Side-chain changes in a minibinder against RuvA

The target was the Holliday junction branch migration complex subunit RuvA from Chlamydia trachomatis serovar L2.

Target sequence: MYEYIKGTLTHIDGSYVVIESFGIGYAIMLSERFLVDLRAFMHQEVLIYVHSVIRETEHVLYGFSSRAERECFRLLISFSGIGPKTGLSILNMFPLQELCSIARLENVKAIASVPGIGKKTAEKLMVDLKQKLPTLMPLYLEEPVVPSSTANSSFKEGIGALMNLGFSRLAADRMMTEAVKELSEEASVAELLPIALRKS

Starting binder: DLSDRHLAALVAFLESRLRRVQRLLAASRRGPPSAARRARQRRYRREIAKLRRMIRKYRREYRRNQRARAQ

The two are predicted to dock like this:
């Protein structure tokens, strides 16, 4: 069982990517949103957290940008009537932070809008999401391997951008911390970066 | 105010992000319409508009700085 696959992104198809690691090309099924995000990393080294589904005639790897997202996927597919394809559809439509808000606010209509999920299934799933999503909270602190628009992702992405400009990790951290204080933790990296640069 | 080096780098960063969000919007058009799909598209369109405004702002600032130095 693989925890993650780290290697070169060599191919992107309509529903999967290929990560080459030590001469082996691993086909990994991803959400459409993650596939699009990975296009910017073509021919670069990436790390993808995986979940294996082993059946008599097939082995399928499903890929995620963080352990939090993978554990959320495992939670979703543990519910009766939700398989891996539908689990990916949920994560394709909702970033993990948005899914947490949906569960907190009991927005059943949002869940029911996912292909393959009816209103009854959405209602049942909502009960379990409210109870079980908070248990994943410690993993929310882990950074995704691909930048996202969440507050934690914006902060980390901003540090990376500043370091690419030549700032030390310590300087980049201070600059982003001051930028978040000026704007908010919910600001995008695009909004934070100009502010952070003024703090240099 | 930001240095020319920082302005150029900021514009390049914003342009790269704009291209990424434009690709996300294009990809979001596949499949049947839904409320979730429409909400995603609205978010992407808002982000694109914001990025374009920021790029224009910092390009103008960069050009202003260039003209001031030429004088």
């Amino acid at each position: 069982m693989y925890e993650y696959i780290k290697g070169t992104l060599t191919h992107i198809d309509g529903s999967y990517v290929v990560i080459e690691s030590f001469g082996i090309g691993y086909a990994i099924m991803l959400s459409e949103r993650f596939l699009v995000d990975l296009r910017a990393f073509m021919h670069q080294e990436v790390l993808i957290y995986v979940h294996s589904v082993i059946r008599e005639t097939e082995h399928v790897l499903y890929g995620f940008s963080s352990r939090a997202e993978r554990e959320c996927f495992r939670l979703l597919i543990s519910f009766s009537g939700i398989g891996p394809k539908t689990g990916l559809s949920i994560l394709n439509m909702f970033p993990l932070q948005e899914l947490c808000s949906i569960a907190r606010l009991e927005n059943v209509k949002a869940i029911a809008s996912v292909p393959g999920i009816g209103k009854k299934t959405a209602e049942k799933l909502m009960v379990d999401l409210k109870q079980k999503l908070p248990t994943l909270m410690p993993l929310y602190l882990e950074e995704p391997v691909v930048p996202s628009s969440t507050a934690n992702s914006s902060f980390k992405e901003g540090i990376g951008a500043l370091m690419n400009l030549g700032f030390s990790r310590l300087a980049a951290d201070r600059m982003m911390t001051e930028a978040v204080k000026e704007l908010s933790e919910e600001a995008s990296v695009a909004e934070l970066l100009p502010i952070a640069l003024r703090k240099s | 105010d930001l240095s020319d080096r920082h302005l150029a780098a900021l514009v390049a960063f914003l342009e790269s992000r704009l291209r990424r969000v434009q690709r996300l919007l294009a990809a979001s058009r596949r499949g049947p319409p839904s409320a979730a799909r429409r909400a995603r598209q609205r978010r992407y369109r808002r982000e694109i508009a914001k990025l374009r405004r920021m790029i224009r702002k910092y390009r103008r600032e960069y050009r202003r700085n260039q003209r001031a130095r030429a004088q």

All structures and binding outcomes here were predicted by a computational model, and none was measured.

1. The first candidate changed the starting binder by Arg20→Leu, Arg40→Trp and Leu51→Phe. Neither arginine had a steady partner, and Leu51 only grazed the target's Ala190. This form was predicted to grip the target less tightly, so the starting binder remained the parent. The model could not place the candidate reliably, and the old contacts did not explain the decline.

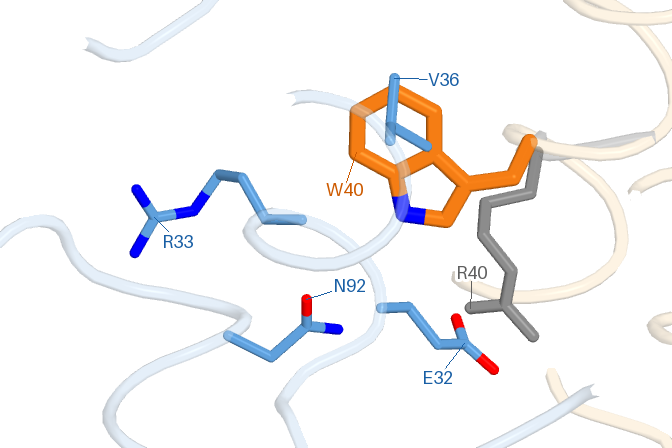
Arg40→Trp with target Glu32, Arg33, Val36 and Asn92, showing the old side chain in gray, the new one in orange and target residues in blue. Only one of the repeated predictions is pictured each time, with dashes for its possible hydrogen bonds; some don't hold up in repeat predictions, and the text doesn't count them.

2. Next came Leu10→Phe, Tyr44→Asp and Lys50→Arg. Leu10 lay against target Leu193 and Pro194, Lys50 formed a salt bridge with target Glu191, and Tyr44 had no lasting contact. Introducing these changes was predicted to lower binding sharply, and they were dropped. No dependable pose emerged. A rigid ring may have fitted poorly where leucine sat, although the other changes could also have been responsible.

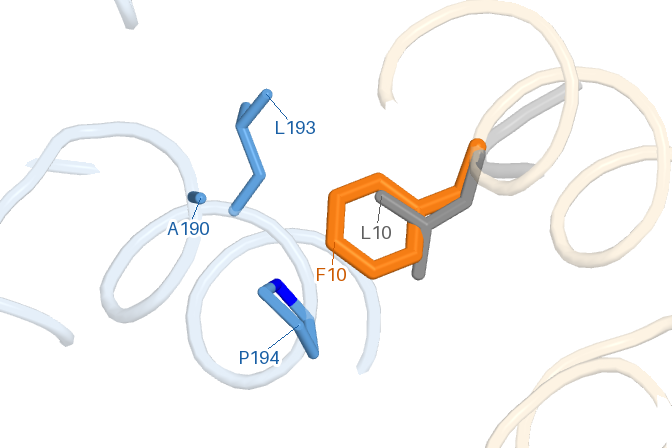
Leu10→Phe with target Ala190, Leu193 and Pro194.

3. This candidate combined Asp1→Gly, His6→Gly and Ala35→Leu. Of the old residues, only His6 steadily touched the target, at Leu197. The set presumably made the binder far inferior to the parent and was discarded. Its placement was uncertain, but glycine at position 6 could have both removed a contact and loosened the first helix.

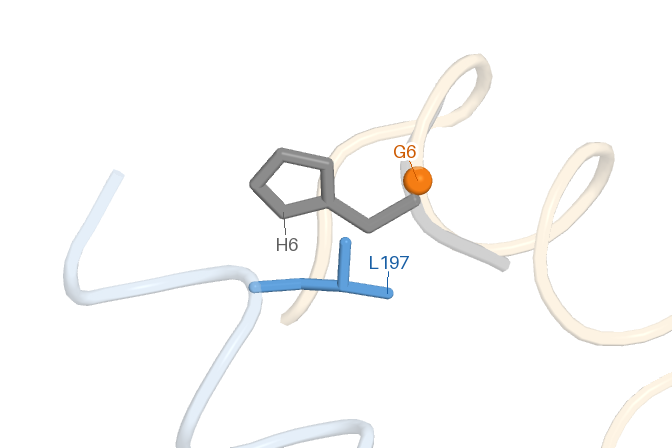
His6→Gly with target Leu197.

4. His6→Asn was tried with Ser16→Arg, Ser34→Thr and Arg43→Phe. Again only His6, against target Leu197, had a regular partner. The model estimated that these changes diminished binding, so the parent stood. It found no convincing arrangement for the complex. Asparagine, polar and a weak helix former, may have been a poor neighbor for the target's leucine.

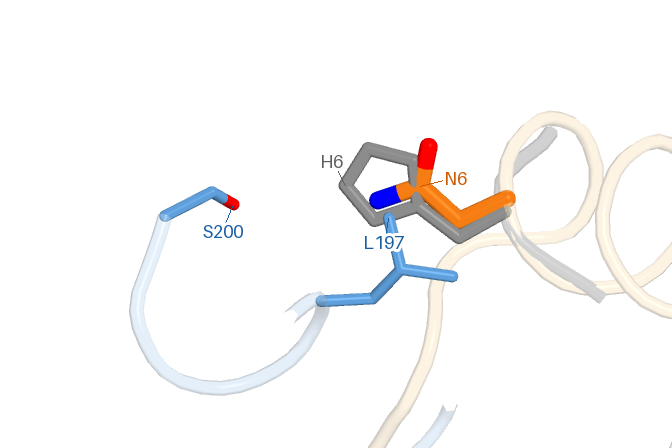
His6→Asn with target Leu197 and Ser200.

5. His6→Leu came with Arg17→Tyr and Arg38→Leu. His6 rested on target Leu197, Arg17 paired with target Glu157 and touched Val189, and Arg38 had no steady contact. Relative to the parent, this candidate was predicted to bind better, and it became the new parent. In a shifted pose, Leu6 met target Phe167, Tyr17 covered target Val189 and Ala190, and Leu38 reached target Phe41. The binder's Leu10 gained target Leu197, while its Ala9 left target Leu165. Added nonpolar packing on both helices plausibly outweighed the lost salt bridge.

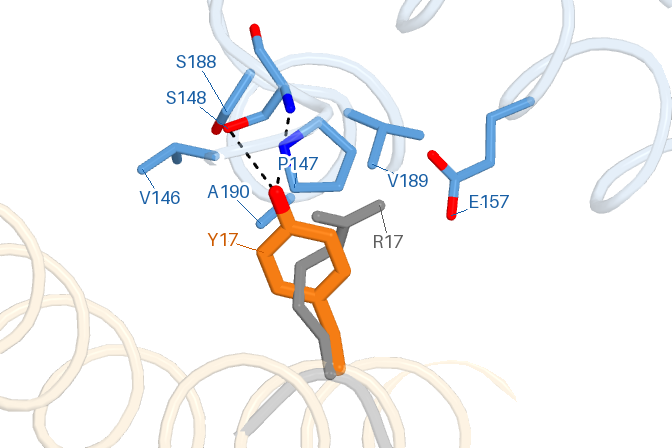
Arg17→Tyr with target Val146, Pro147, Ser148, Glu157, Ser188, Val189 and Ala190.

6. The binder's second helix received Ala36→Gly, Ala39→Arg and Tyr44→Trp. The alanines had no stable partners, and Tyr44 now leaned on target Val146. This form was expected to grip the target about as tightly as the parent and was not kept. Gly36 and Arg39 hydrogen-bonded to target Ser65, and Trp44 stayed on Val146. Arg39 also touched target Asp37 and formed a salt bridge with Glu69, but sat near the target's Arg33. That repulsion, or glycine's cost to the helix, may have offset the gains.

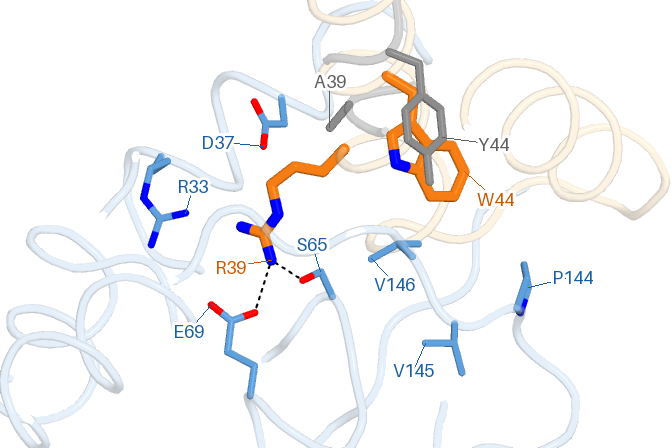
Ala39→Arg and Tyr44→Trp with target Arg33, Asp37, Ser65, Glu69 and Val146.

7. Two loop changes, Gly31→Gln and Ser34→Thr, accompanied Leu51→Ala. Neither loop residue had engaged the target consistently, and Leu51 only brushed its Ala190. Introducing the three was predicted to raise binding, and they were carried forward. The pose moved, with Gln31 touching target Glu142 and hydrogen-bonding to the backbone of Glu143, and Thr34 meeting target Lys6 and Leu47. The binder's Pro32 also settled on target Tyr4 and Leu47. Drawing the loop into the interface probably helped, though no single change could be credited.

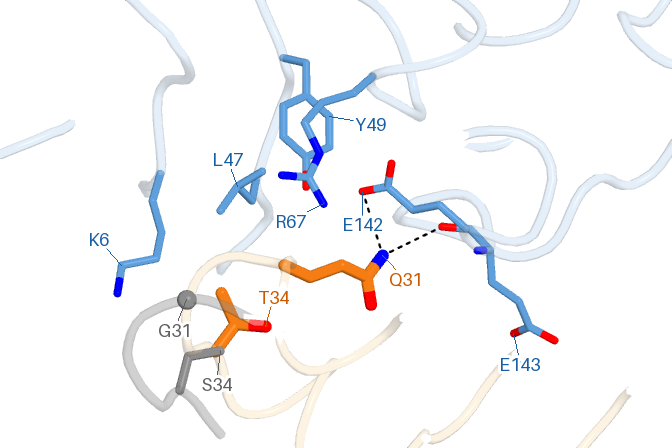
Gly31→Gln and Ser34→Thr with target Lys6, Leu47, Tyr49, Arg67, Glu142 and Glu143.

8. Leu24→Asn, Gln31→Asn and Pro32→Phe followed. On the target, Leu24 had touched Leu141, Gln31 had held Glu142 and Glu143, and Pro32 had covered Tyr4 and Leu47. For binding, the changes presumably left the candidate on par with the parent, which was retained. In a new pose, Phe32 nestled among target Phe34, Leu38, Phe41 and Val46, while Asn24 met target Glu143 and Asn31 met target Ser66. The binder's Arg40 and Tyr44 lost Glu143, suggesting an exchange of similarly useful contacts.

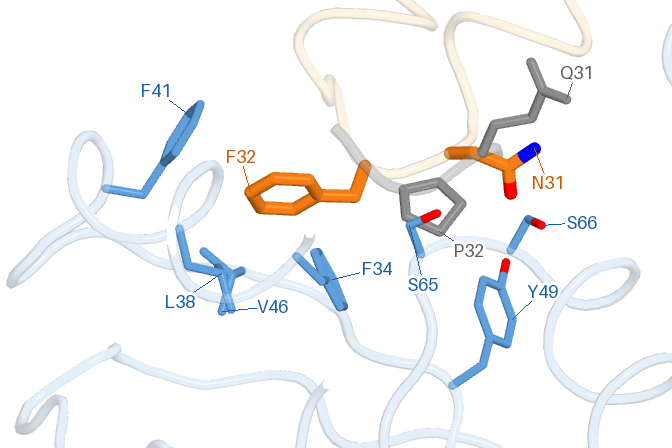
Pro32→Phe and Gln31→Asn with target Phe34, Leu38, Phe41, Val46, Ser65 and Ser66.

9. This candidate carried Asp1→Gly, Leu6→Thr and Phe13→Tyr. Asp1 and Leu6 made only glancing contacts, whereas Phe13 sat against target Ala161, Val189 and Leu193. The model estimated that the changes greatly diminished binding, and they were dropped. Gly1 had no partner, Thr6 touched target Leu197, and Tyr13 hydrogen-bonded to target Glu157 but lost Val189. The binder's Gln31 also lost its earlier partners. A hydroxyl may have been costly in that nonpolar patch, or the branched threonine may have strained the helix.

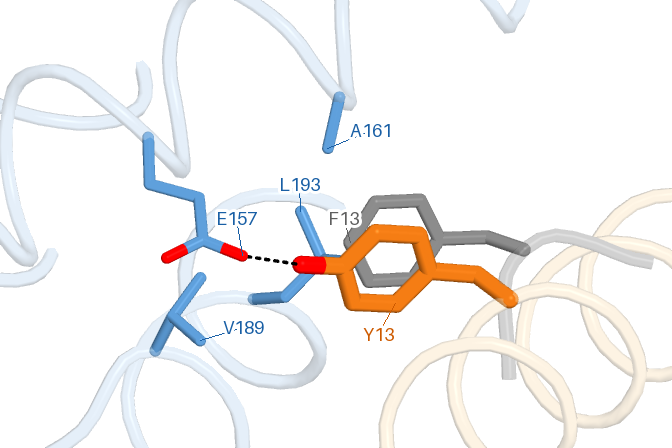
Phe13→Tyr with target Glu157, Ala161, Val189 and Leu193.

10. Tyr17→Lys was combined with Arg43→Tyr and Lys50→Ile. Tyr17 had covered target Val189 and Ala190, Lys50 had paired with target Glu191, and Arg43 had no regular contact. The candidate was predicted to bind about the same as the parent and was set aside. As the pose shifted, Lys17 formed a salt bridge with target Glu157, Tyr43 reached target Val146 and Thr150, and Ile50 lay on target Ser188 and Glu191. The binder's Arg20 lost its own bridge to Glu157, so gains and losses may have cancelled.

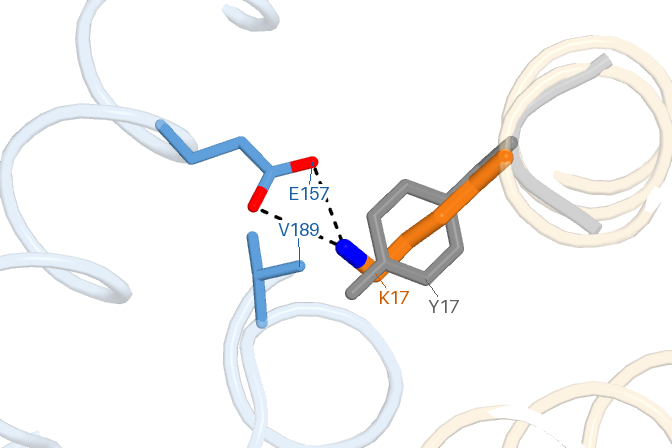
Tyr17→Lys with target Glu157 and Val189.

11. The next set was Asp1→Gln, Tyr17→Phe, Arg43→Lys and Tyr44→Asn. Asp1 and Arg43 made little or no contact, Tyr17 lay on target Val189 and Ala190, and Tyr44 pressed against and hydrogen-bonded to target Glu143. This form was predicted to grip less tightly and was not kept. Phe17 preserved the ring's contacts, but Asn44 scarcely reached Glu143, and the binder's loop lost contacts as the pose moved. Shortening residue 44 was therefore a plausible, unproven cause.

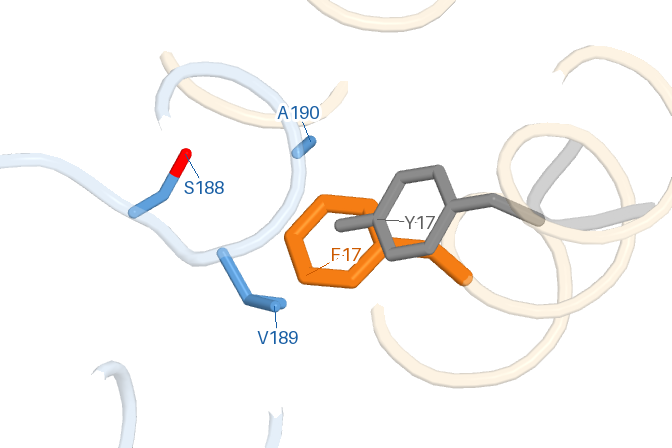
Tyr17→Phe with target Ser188, Val189 and Ala190.

12. The first helix received Arg5→Tyr, Leu6→Met and Ala9→Phe. Arg5 had hydrogen-bonded to the backbone of target Leu165, Ala9 had touched that residue, and Leu6 had skimmed it along with target Phe167 and Leu197. By the model's estimate, the binder was probably inferior to the parent, which stayed. Tyr5 and Phe9 both met Leu165, Phe9 added target Ala161 and Asn164, and Met6 rested on Phe167 and Leu197. This extra packing may not have repaid the loss of the hydrogen bond and of loop contacts in the altered pose.

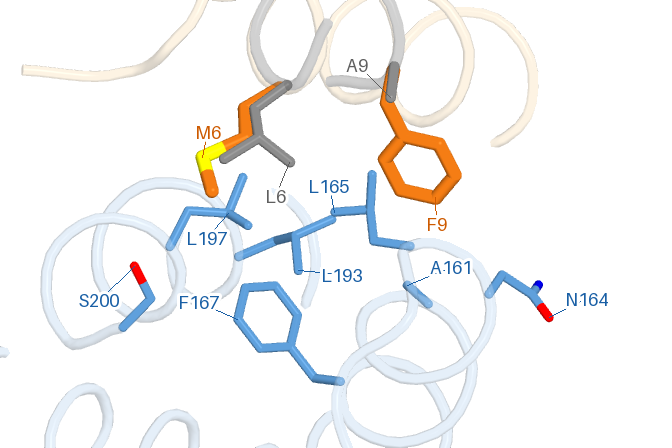
Ala9→Phe and Leu6→Met with target Ala161, Asn164, Leu165, Phe167 and Leu197.

13. Arg20→Tyr, Lys50→Tyr and Tyr58→Met were tried together. Arg20 and Lys50 had formed salt bridges with target Glu157 and Glu191, respectively, and Tyr58 had rested on target Pro194. The model estimated that binding fell steeply, and the changes were discarded. It could not settle on a pose. Removing both charge pairs along with a ring against proline may have left too little to orient the binder.

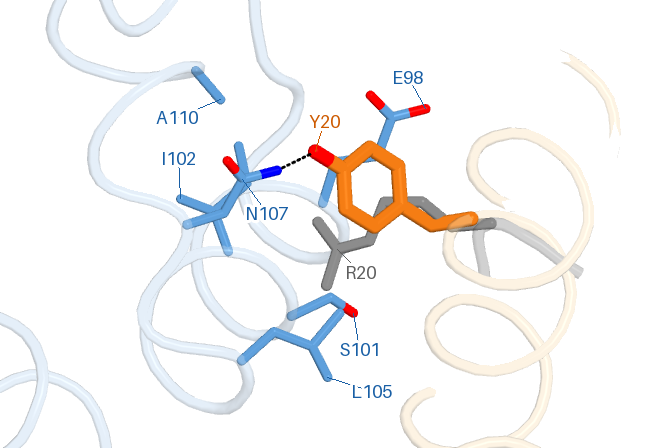
Arg20→Tyr, with the old binder overlaid on the new pose, and target Glu98, Ser101, Ile102, Leu105, Asn107 and Ala110.

14. The second helix received Ala35→Leu, Ala39→Arg, Gln41→Ile and Lys50→Ile. Only Lys50, paired with target Glu191, had a steady contact. Relative to the parent, this candidate was expected to bind better, and it took the parent's place. In a shifted pose, Leu35 lay among target Phe34, Asp37, Phe41 and Ser65, while Arg39 touched Phe41 and formed a salt bridge with Asp37. Ile50 met target Ser188 and Glu191, and Ile41 had no partner. Covering the aromatic patch beside a new charge pair likely helped. Yet Leu35, Arg39 and Ile50 had each appeared in candidates that brought no gain, so context seemed to matter.

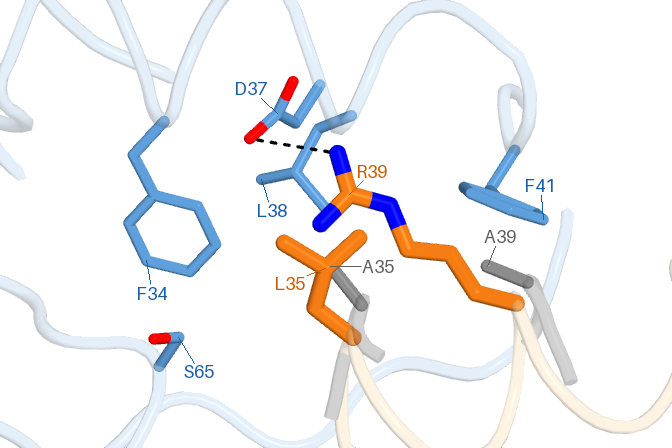
Ala35→Leu and Ala39→Arg with target Phe34, Asp37, Leu38, Phe41 and Ser65.

15. Asp1→Gly, Ser3→Pro and Arg37→Asn replaced residues with no lasting hold on the target. This form was predicted to grip about as tightly as the parent and was not adopted. Gly1 grazed target Arg198, the other two remained unengaged, and contacts elsewhere rearranged modestly. These positions probably lay too far toward the edge of the interface to matter much.

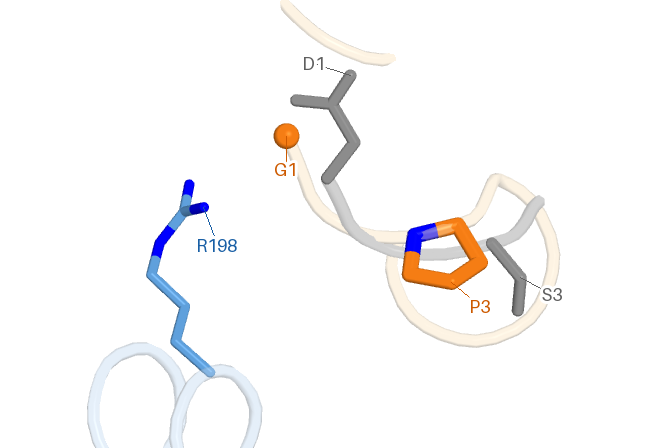
Asp1→Gly and Ser3→Pro with target Arg198.

16. This candidate combined Leu35→Ile, Arg39→Phe and Arg42→Gln. All three old residues touched target Phe41, with Leu35 also on target Phe34, Asp37 and Ser65, and Arg39 paired with Asp37. Introducing the changes was predicted to lower binding, so the parent stood. Ile35 gained target Leu38 but lost Asp37 and Phe41, while Phe39 and Gln42 kept their predecessors' packing. The salt bridge to Asp37 vanished, as did one between binder Arg53 and target Glu191. Lost charge pairing and isoleucine's different shape could both have contributed.

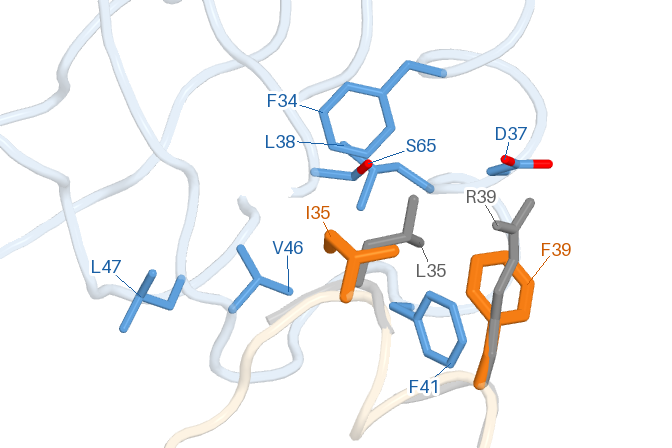
Leu35→Ile and Arg39→Phe with target Phe34, Asp37, Leu38, Phe41 and Ser65.

The best design was candidate 14, predicted to bind far better than the starting binder. It carried His6→Leu, Arg17→Tyr, Gly31→Gln, Ser34→Thr, Ala35→Leu, Arg38→Leu, Ala39→Arg, Gln41→Ile, Lys50→Ile and Leu51→Ala.

Final binder: DLSDRLLAALVAFLESYLRRVQRLLAASRRQPPTLARLRRIRRYRREIAIARRMIRKYRREYRRNQRARAQ

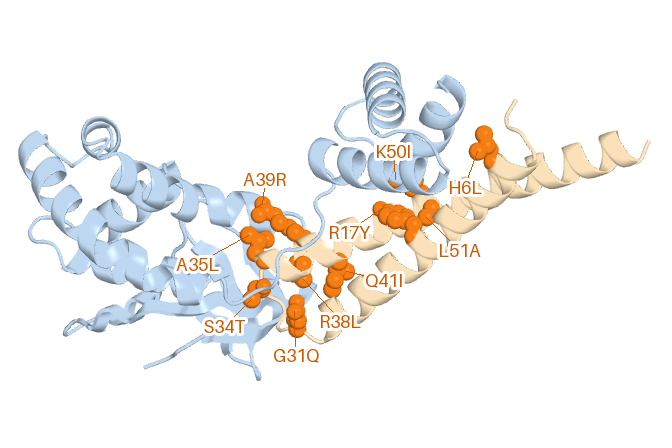
The whole final complex, with the target in pale blue, the binder in pale orange and side chains that differ from the start as orange spheres.

The predictions favored a binder that covered two largely nonpolar patches on RuvA. On the first, formed by target Ala161, Val189, Ala190, Leu193, Pro194 and Leu197, they favored hydrophobic and aromatic side chains: the binder's Leu2, Leu10, Phe13, Leu14, Tyr17, Met54 and Tyr58. On the second, around target Phe34, Phe41 and Val46, they favored leucines at binder positions 35 and 38, with the loop's Pro33 making a backbone hydrogen bond to target Leu47. Beside these patches, the binder's Arg20, Arg39 and Arg53 supplied positive charges for target Glu157, Asp37 and Glu191, respectively.

Because changes always came in groups, the warnings about single positions remained tentative. The predictions disfavored candidates with glycine or a small polar residue at binder position 6, a ring at 10 or an added hydroxyl at 13, and those that traded the salt-bridging arginine at 20 or 39 for an aromatic residue.